The target is methylated-DNA--protein-cysteine methyltransferase from Bacilli.

Target sequence: MLQTTYSSPLGKLILLANTDALLGVWYVDQAYLGAKYDLAKIDHSGSPILTQTTEWLDDYFSGRQPAINRLPLAPQTTPFRQQVYQILTTIPYGETMTYQQITERLTQLNHHPTGSARAVGGAVGHNPISIIIPCHRVIGKNGSLTGYAGGLNRKRKLLAFEQQN

Starting minibinder sequence: SMALFVVPRGPDEFVIFVDVEEKDGEELERFLKKHFPKEYKKIVPDLFKVRVKGEKARKKAEKKLEKLRKKLEKLEQ

Here is the predicted structure of the unmutated complex.
Amino acid sequence: MLQTTYSSPLGKLILLANTDALLGVWYVDQAYLGAKYDLAKIDHSGSPILTQTTEWLDDYFSGRQPAINRLPLAPQTTPFRQQVYQILTTIPYGETMTYQQITERLTQLNHHPTGSARAVGGAVGHNPISIIIPCHRVIGKNGSLTGYAGGLNRKRKLLAFEQQN
Amino acid sequence: SMALFVVPRGPDEFVIFVDVEEKDGEELERFLKKHFPKEYKKIVPDLFKVRVKGEKARKKAEKKLEKLRKKLEKLEQ
């Protein structure tokens, strides 16, 4: 596993990858930084995956809409949260879904009642791959922001940025 | 404080993001209207972007913005 940093308009990011996939994107000052990984013990270096991720972020912040499927993602999390993140990747750039709509999509996917708005909120707040898995595109019924791993200020800025591009 | 982030948009095109504390947003916008009237855009009151074409223009824009950053830092002291 290797890590690098990326200076974004919204603060410094830590990128973590193995040889096959992107494992994490975290704001350096967020809650749950590094998830279960001990970032202090992971070498700082470049890799093909980390380079591809940097290019994806450059495209994104330039105002382009790079496809998420350009990057091999491997978020290590619960089976429930993996399903949530899979649904999040289907939310188009500049669009949003409510927590309840995601719960309905989980129920449809599993063919039985699955999750809750609160459980989806937990997944949104623990997103291990910020920006690329677009949990910032999940909002409350009234347009309230309610949760984001990088904090609500960054969520507001990402949503506003996408509305202008 | 004020932070600058430069992101390439194409082979000879760049976007400079300017992130400030909310209290400095009005002064920053006045500066951008004066120096970059057609190139800047407000994203939110405390985050702006400036599109520049060419490395020379990017460096000049960064120098101008860095002077504003230093001015804002002195006012905080």
């Amino acid at each position: 596993m290797l890590q690098t940093t990326y200076s974004s308009p919204l603060g410094k990011l830590i990128l973590l990858a193995n040889t096959d996939a992107l494992l994490g994107v975290w704001y350096v000052d967020q809650a749950y930084l590094g998830a279960k990984y001990d970032l202090a013990k992971i070498d700082h270096s470049g890799s093909p995956i980390l380079t591809q991720t940097t290019e994806w972020l450059d495209d994104y912040f330039s105002g382009r809409q790079p496809a998420i499927n350009r990057l091999p993602l491997a978020p290590q999390t619960t089976p429930f949260r993996q399903q949530v993140y899979q649904i999040l990747t289907t939310i188009p750039y500049g669009e949003t879904m409510t927590y309840q709509q995601i719960t309905e999509r989980l129920t449809q996917l599993n063919h039985h009642p699955t999750g809750s708005a609160r459980a989806v909120g937990g997944a949104v707040g623990h997103n291990p791959i910020s920006i690329i898995i677009p949990c910032h595109r999940v909002i409350g019924k009234n347009g309230s922001l309610t949760g984001y791993a990088g904090g609500l200020n960054r969520k507001r800025k990402l949503l506003a940025f996408e509305q202008q591009n | 404080s004020m932070a600058l982030f430069v992101v390439p948009r194409g082979p000879d095109e760049f976007v400079i993001f300017v992130d400030v504390e909310e209290k400095d947003g009005e002064e920053l916008e006045r500066f951008l209207k004066k120096h970059f009237p057609k190139e800047y855009k407000k994203i939110v009151p405390d985050l702006f972007k400036v599109r520049v074409k060419g490395e020379k223009a990017r460096k000049k824009a960064e120098k101008k913005l860095e002077k504003l950053r230093k001015k804002l830092e002195k006012l905080e002291q």

Every structure here, and the effect of every mutation, comes from computational prediction rather than measurement.

## Mutant L47N

Q: Claim: the L47N mutant is a better predicted binder than the parent sequence, here the starting design. Agree or disagree?

A: Disagree; it is predicted to bind far worse. Leu47, in the binder's fourth strand, rests against target Lys157, whose long hydrocarbon stem suits a nonpolar neighbour. With polar asparagine there, the binder cannot be placed reliably, perhaps because that packing is lost.

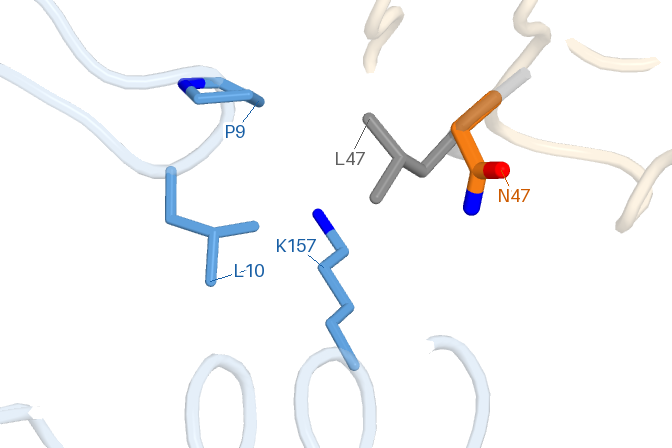
L47N is overlaid on the parent's pose, with the old side chain gray, the new one orange, and target Pro9, Leu10 and Lys157 blue. These views use one predicted model apiece and draw its polar contacts as dashes; the text counts only contacts that most of the models share.

## Mutant V44W

Q: What is the impact of V44W on predicted binding strength?

A: Predicted binding strength decreases sharply. Val44, in the binder's third strand, also lies against target Lys157. The tryptophan mutant has no dependable binding arrangement, which suggests that a space suited to valine cannot hold a bulky double ring.

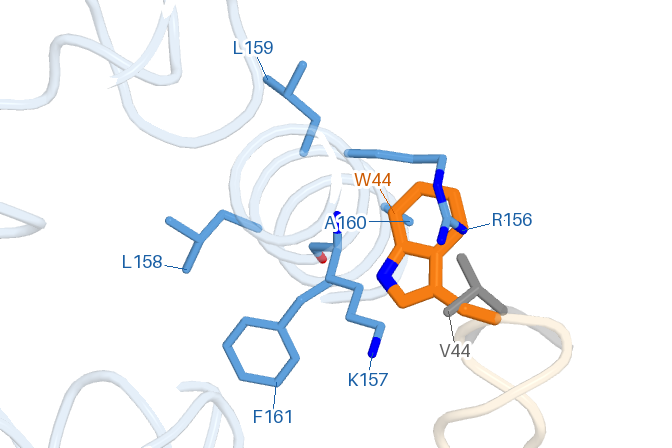
V44W is superimposed on the parent's pose beside target residues Arg156 through Phe161.

## Mutant P11K

Q: Does P11K reduce the binder's predicted affinity for the target?

A: No, it raises predicted affinity greatly. Neither proline nor lysine at this binder loop position keeps a steady hold on the target, and a backbone hydrogen bond from binder Arg9 to target Arg64 disappears, so the contacts do not explain the gain. Removing a rigid proline may let the loop relax. This mutant becomes the parent sequence.

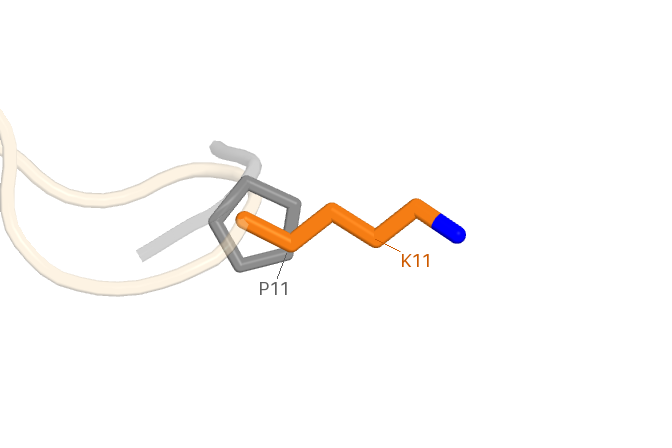
P11K is shown with no target residue near enough to draw.

## Mutant F5V+F17Y

Q: Does predicted binding survive F5V+F17Y intact?

A: No, it weakens severely in the prediction. Binder Phe5, in the first strand, covers target Ser8 and Pro9, while binder Phe17, in the second, nestles among target Pro9, Phe61 and Phe161. The mutant's placement is uncertain. Valine offers less surface and tyrosine brings a hydroxyl into a nonpolar patch, so either could be responsible.

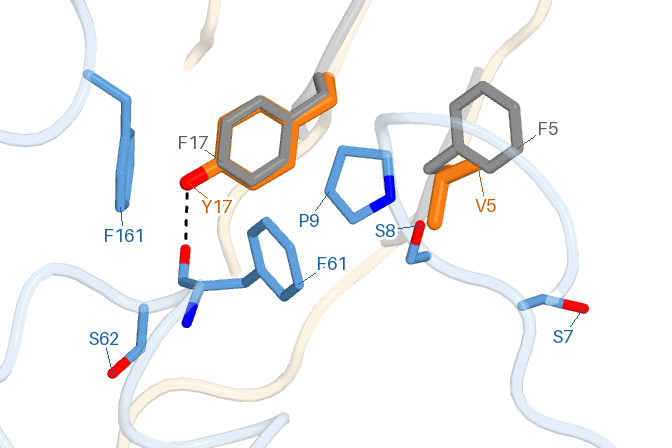
F5V+F17Y appears with target Ser7, Ser8, Pro9, Phe61, Ser62 and Phe161.

## Mutant F5L+L47E

Q: Is the F5L+L47E mutant expected to be a stronger binder?

A: No, it is expected to be much weaker. In the parent sequence, Phe5 meets target Ser8 and Pro9 and binder Leu47 meets target Lys157; the mutant yields no trustworthy complex. Glutamate could in principle pair with lysine, but this result and L47N both fit a preference for nonpolar packing. F5L may share the blame.

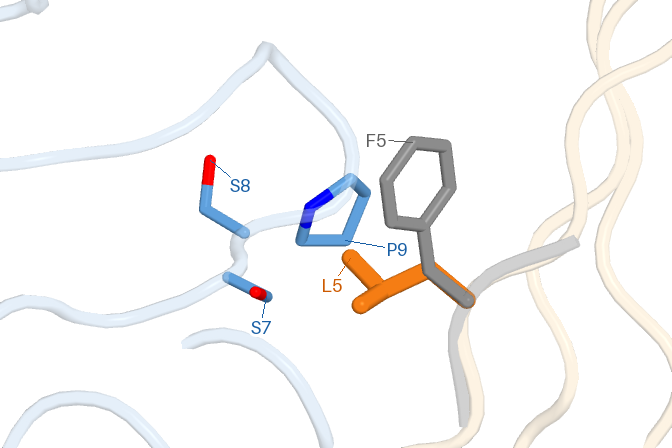
F5L is laid onto the parent's pose next to target Ser7, Ser8 and Pro9.

## Mutant F5N+L28A

Q: Claim: the F5N+L28A mutant is a better predicted binder than the parent sequence. Agree or disagree?

A: Agree, it is predicted to bind better. Binder Asn5 still lies against target Ser8 and Pro9, and its amide adds hydrogen bonds to the backbone of target Ser7 and Ser8. Binder Val7 also reaches target Pro9. Position 28, in the binder's first helix, has no lasting target contact before or after. The new bonds are a plausible cause, though neither mutation is tested alone. Both are carried forward.

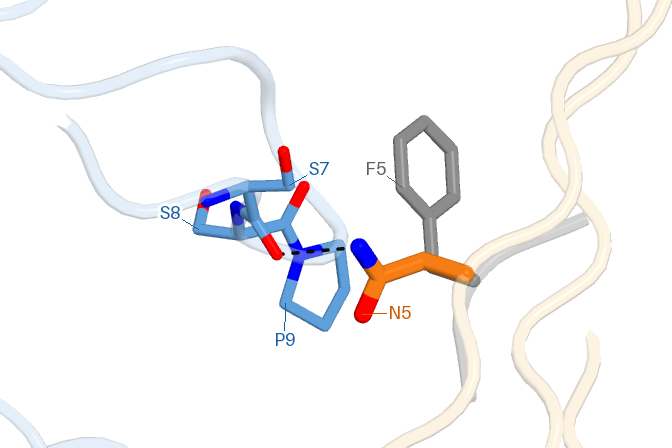
F5N is shown beside target Ser7, Ser8 and Pro9.

## Mutant K42R

Q: How does K42R affect computed binding strength?

A: Computed binding strength drops steeply. Lys42, in the binder's third strand, makes a backbone hydrogen bond to target Gln164, whereas arginine makes no stable contact. The binder shifts, and its Asn5 trades backbone bonds with target Ser7 and Ser8 for bonding to Pro9. Keeping the charge apparently does not guarantee keeping the fit.

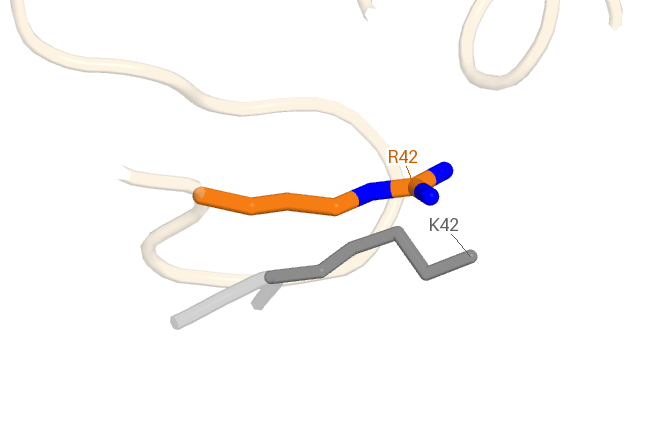
K42R is shown without target residues, as none lies close enough.

## Mutant K42R+K49R

Q: Does K42R+K49R reduce the binder's modelled affinity?

A: Yes, it reduces modelled affinity greatly. Binder Arg42 only grazes target Gln164, where lysine has a backbone hydrogen bond. In the binder's fourth strand, Arg49 loses the hydrogen bond that Lys49 makes to target Asn165. Since K42R is very damaging alone, the part played by K49R is unclear.

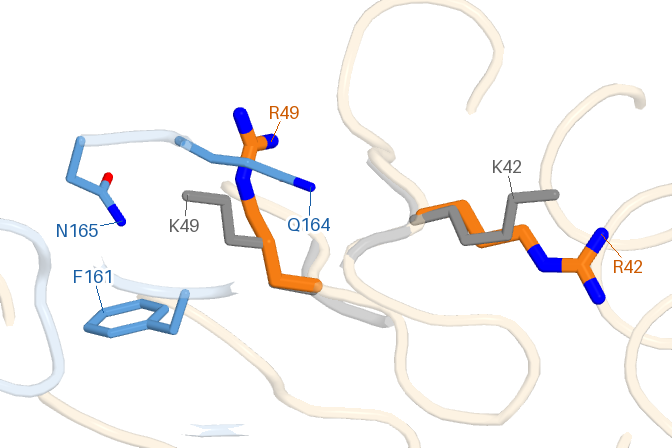
K42R+K49R appears with target Phe161, Gln164 and Asn165.

## Mutant D46N+A57E

Q: Does modelled binding come through D46N+A57E intact?

A: No, modelled binding weakens. Asp46, in a binder loop, forms salt bridges with target Arg156 and Lys157. Neutral asparagine manages only a backbone hydrogen bond to Lys157, and the binder shifts, again pulling its Asn5 off target Ser7 and Ser8. Position 57, in the binder's second helix, has no steady target partner in either form, so the lost salt bridges are the likelier cause, though unproven.

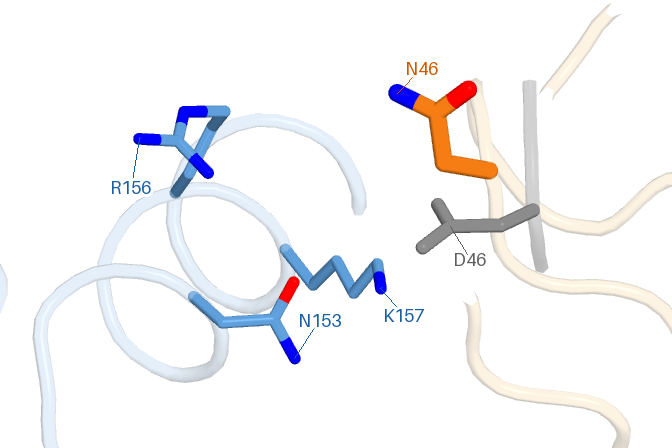
D46N is shown near target Asn153, Arg156 and Lys157.

## Mutant V15P+F17P

Q: Is the V15P+F17P mutant predicted to be a stronger binder?

A: No, it is predicted to be far weaker. Binder Val15 touches target Ser62, and binder Phe17 sits among target Pro9, Phe61 and Phe161. With both replaced, no convincing complex emerges. Proline lacks the backbone amide hydrogen used in strand pairing, so the second strand may lose its shape along with its aromatic ring.

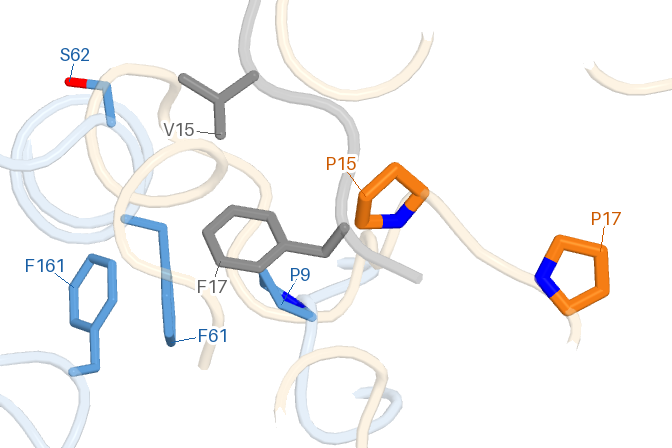
V15P+F17P is overlaid on the parent's pose with target Pro9, Phe61, Ser62 and Phe161.

## Mutant F17D

Q: Claim: the F17D mutant is a better predicted binder than the parent sequence. Agree or disagree?

A: Disagree; it is predicted to bind much worse. This mutation isolates binder Phe17, and without that ring against target Pro9, Phe61 and Phe161, the binder has no well-defined position. Aspartate is small and charged, and probably costly to bury among nonpolar rings.

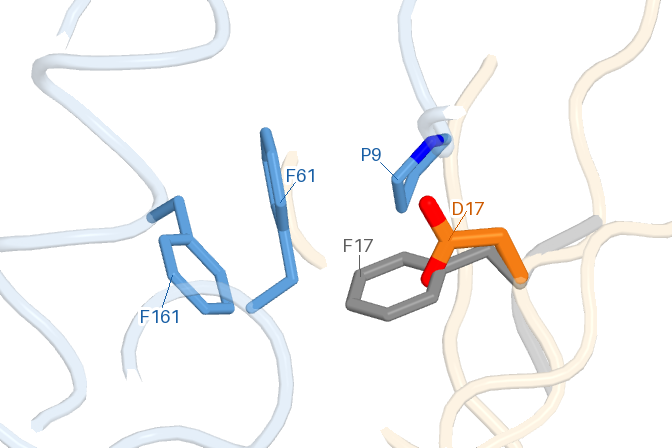
F17D is superimposed on the parent's pose among target Pro9, Phe61 and Phe161.

## Mutant K49I+E76D

Q: What does K49I+E76D do to predicted binding strength?

A: Predicted binding strength increases. Binder Ile49 gives up lysine's hydrogen bond to target Asn165 and finds no steady contact, but binder Arg51 takes over that partner. Binder Lys41 now leans on target Gln164, while binder Lys42 loses its backbone bond there. Position 76, in the binder's second helix, has no regular target contact either way. Isoleucine's liking for strands may help, but the two mutations cannot be separated. Both join the parent sequence.

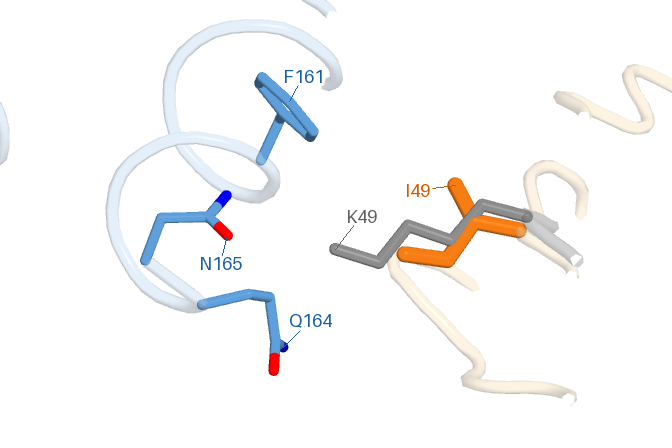
K49I is shown with target Phe161, Gln164 and Asn165.

## Mutant K41D

Q: Does K41D reduce the binder's computed affinity?

A: No, it leaves computed affinity about as it is. In the binder's third strand, Asp41 merely brushes target Gln164, on which lysine rests. Binder Lys42 regains its backbone bond to that glutamine, while binder Arg51 lets go of target Asn165. These changes may roughly cancel. The parent sequence keeps Lys41.

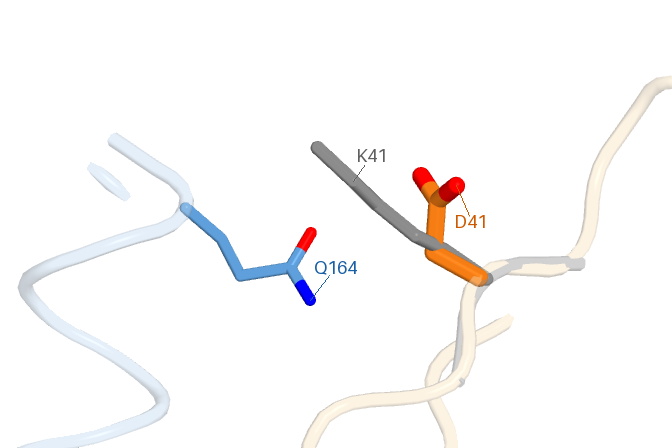
K41D appears beside target Gln164.

## Mutant G10E+F17V

Q: Does predicted binding survive G10E+F17V intact?

A: No, predicted binding weakens drastically. Gly10, in a binder loop, hardly reaches target Arg64, whereas binder Phe17 engages target Pro9, Phe61 and Phe161. The mutant cannot be positioned with confidence. Valine may be too small for that patch despite being nonpolar, although losing a flexible glycine could also matter.

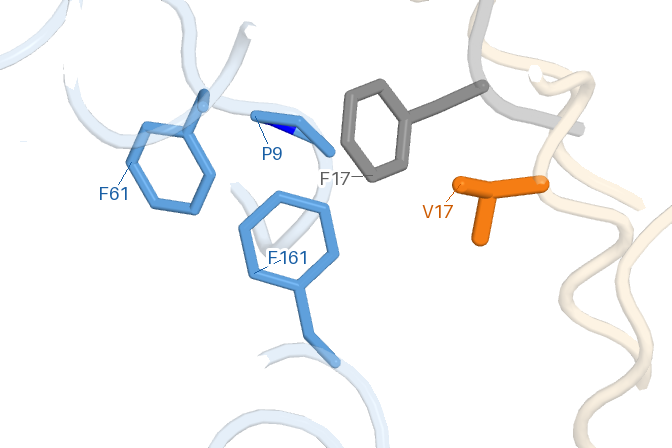
F17V is shown facing target Pro9, Phe61 and Phe161.

## Mutant F17S

Q: Is the F17S mutant expected to be a stronger binder?

A: No, it is expected to be far weaker. Serine replaces the binder ring that meets target Pro9, Phe61 and Phe161, and no reliable arrangement results. Because a neutral residue fails as aspartate does, the loss of the large nonpolar surface seems sufficient to do the damage.

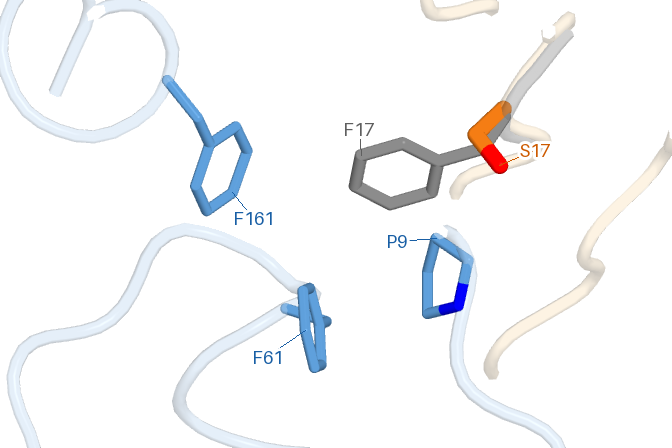
F17S is laid onto the parent's pose beside target Pro9, Phe61 and Phe161.

## Mutant N5D+V44A

Q: Claim: the N5D+V44A mutant is a better predicted binder than the parent sequence. Agree or disagree?

A: Disagree; its predicted binding is far worse. Binder Asp5 abandons the backbone of target Ser7 and Ser8, instead touching target Leu10 and forming a salt bridge with Lys157. Binder Ala44 loses valine's packing against that lysine and only skims target Arg156. The binder shifts, drawing its Val7 away from target Asp58, Phe61 and Ser62. The new salt bridge apparently cannot repay these losses, whichever mutation triggers them.

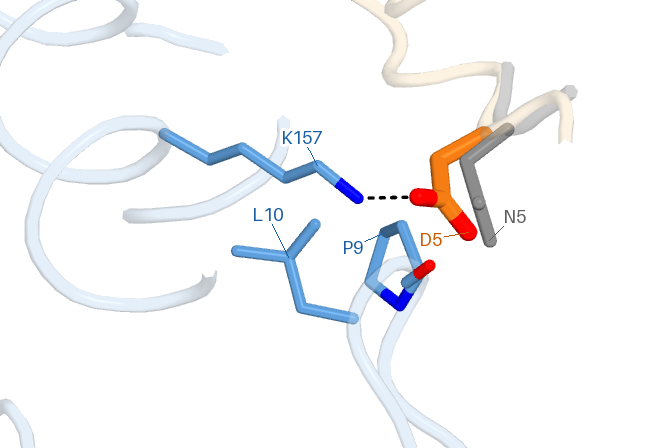
N5D is shown with the parent laid onto the mutant's pose, near target Pro9, Leu10 and Lys157.

## Mutant N5F+A28L

Q: What is the impact of N5F+A28L on modelled binding strength?

A: Modelled binding strength decreases. The pair restores the starting residues at both positions. Binder Phe5 covers target Ser7, Ser8 and Pro9 but cannot supply asparagine's hydrogen bonds, and binder Lys41 slips off target Gln164. Binder position 28 still has no steady target contact. This supports the value of F5N+L28A, again only as a pair.

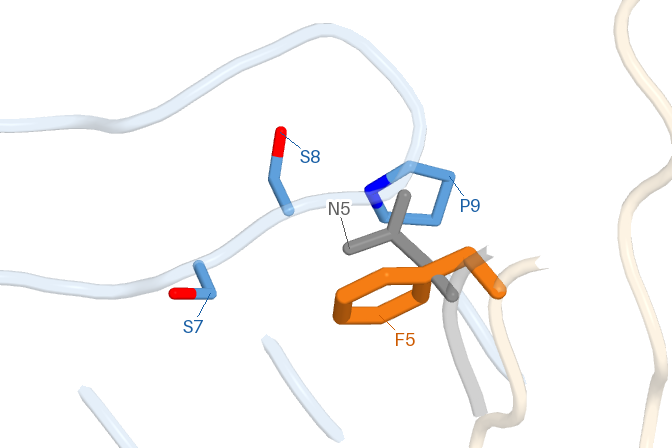
N5F appears next to target Ser7, Ser8 and Pro9.

## Mutant R9A+I43Y

Q: Does R9A+I43Y reduce the binder's predicted affinity?

A: Yes, it cuts predicted affinity sharply. Arg9, in the binder's first strand, hydrogen-bonds to the backbone of target Ser62 and lies against both Ser62 and the like-charged Arg64. Alanine makes only a backbone bond to target Arg64. In the binder's third strand, Tyr43 keeps isoleucine's contacts with target Ala160, Phe161 and Gln164 and adds hydrogen bonds to Gln164 and Asn165. However, binder Asn5 loses its bond to target Ser8, and binder Val44 leaves target Lys157. Either the missing arginine or the bulkier tyrosine could be at fault.

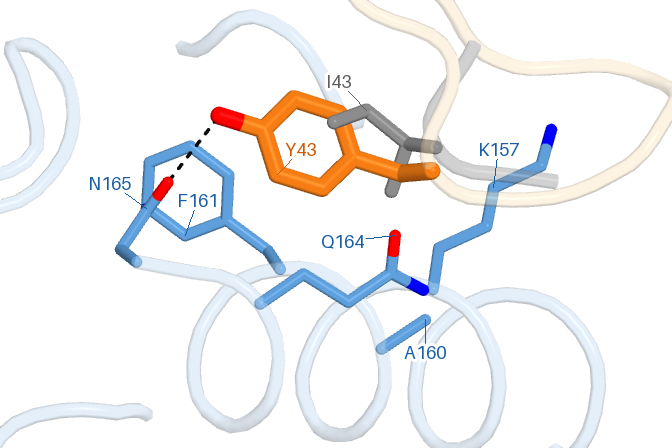
I43Y is shown with target Lys157, Ala160, Phe161, Gln164 and Asn165.

## What the predictions favor

The best design carries F5N+P11K+L28A+K49I+E76D. Its interface is modelled with confidence, and it is predicted to bind far better than the starting design.

Final sequence: SMALNVVPRGKDEFVIFVDVEEKDGEEAERFLKKHFPKEYKKIVPDLFIVRVKGEKARKKAEKKLEKLRKKLEKLDQ

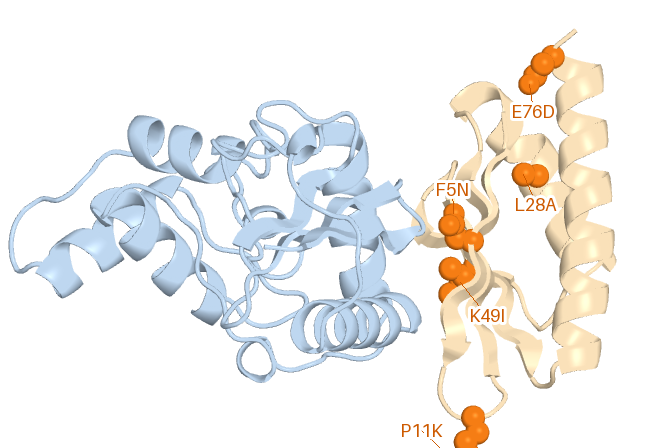
The whole final complex shows the target in pale blue and the binder in pale orange, with side chains that differ from the start as orange spheres.

The predictions favor phenylalanine at binder position 17, set against target Pro9, Phe61 and Phe161, with binder Val7 and Ile43 extending the nonpolar contact. Around target Lys157, they favor modest nonpolar side chains at binder positions 44 and 47, alongside the salt bridges of binder Asp19 and Asp46, the latter also reaching target Arg156.

For bonding to the target's backbone, the favored design uses binder Asn5, introduced together with Ala28, toward target Ser7 and Ser8, and binder Arg9 toward target Ser62. Lys11 and the pair of Ile49 and Asp76 are favored in the binder without steady target contacts of their own, and binder position 41 tolerates either charge.

The predictions argue against replacing binder Phe17 or placing tryptophan at 44, a polar residue at 47 or arginine at 42. Less directly, paired mutations warn against prolines in the binder's second strand, aspartate at 5, trimming Arg9 or Val44, enlarging Ile43 and removing the negative charge at 46.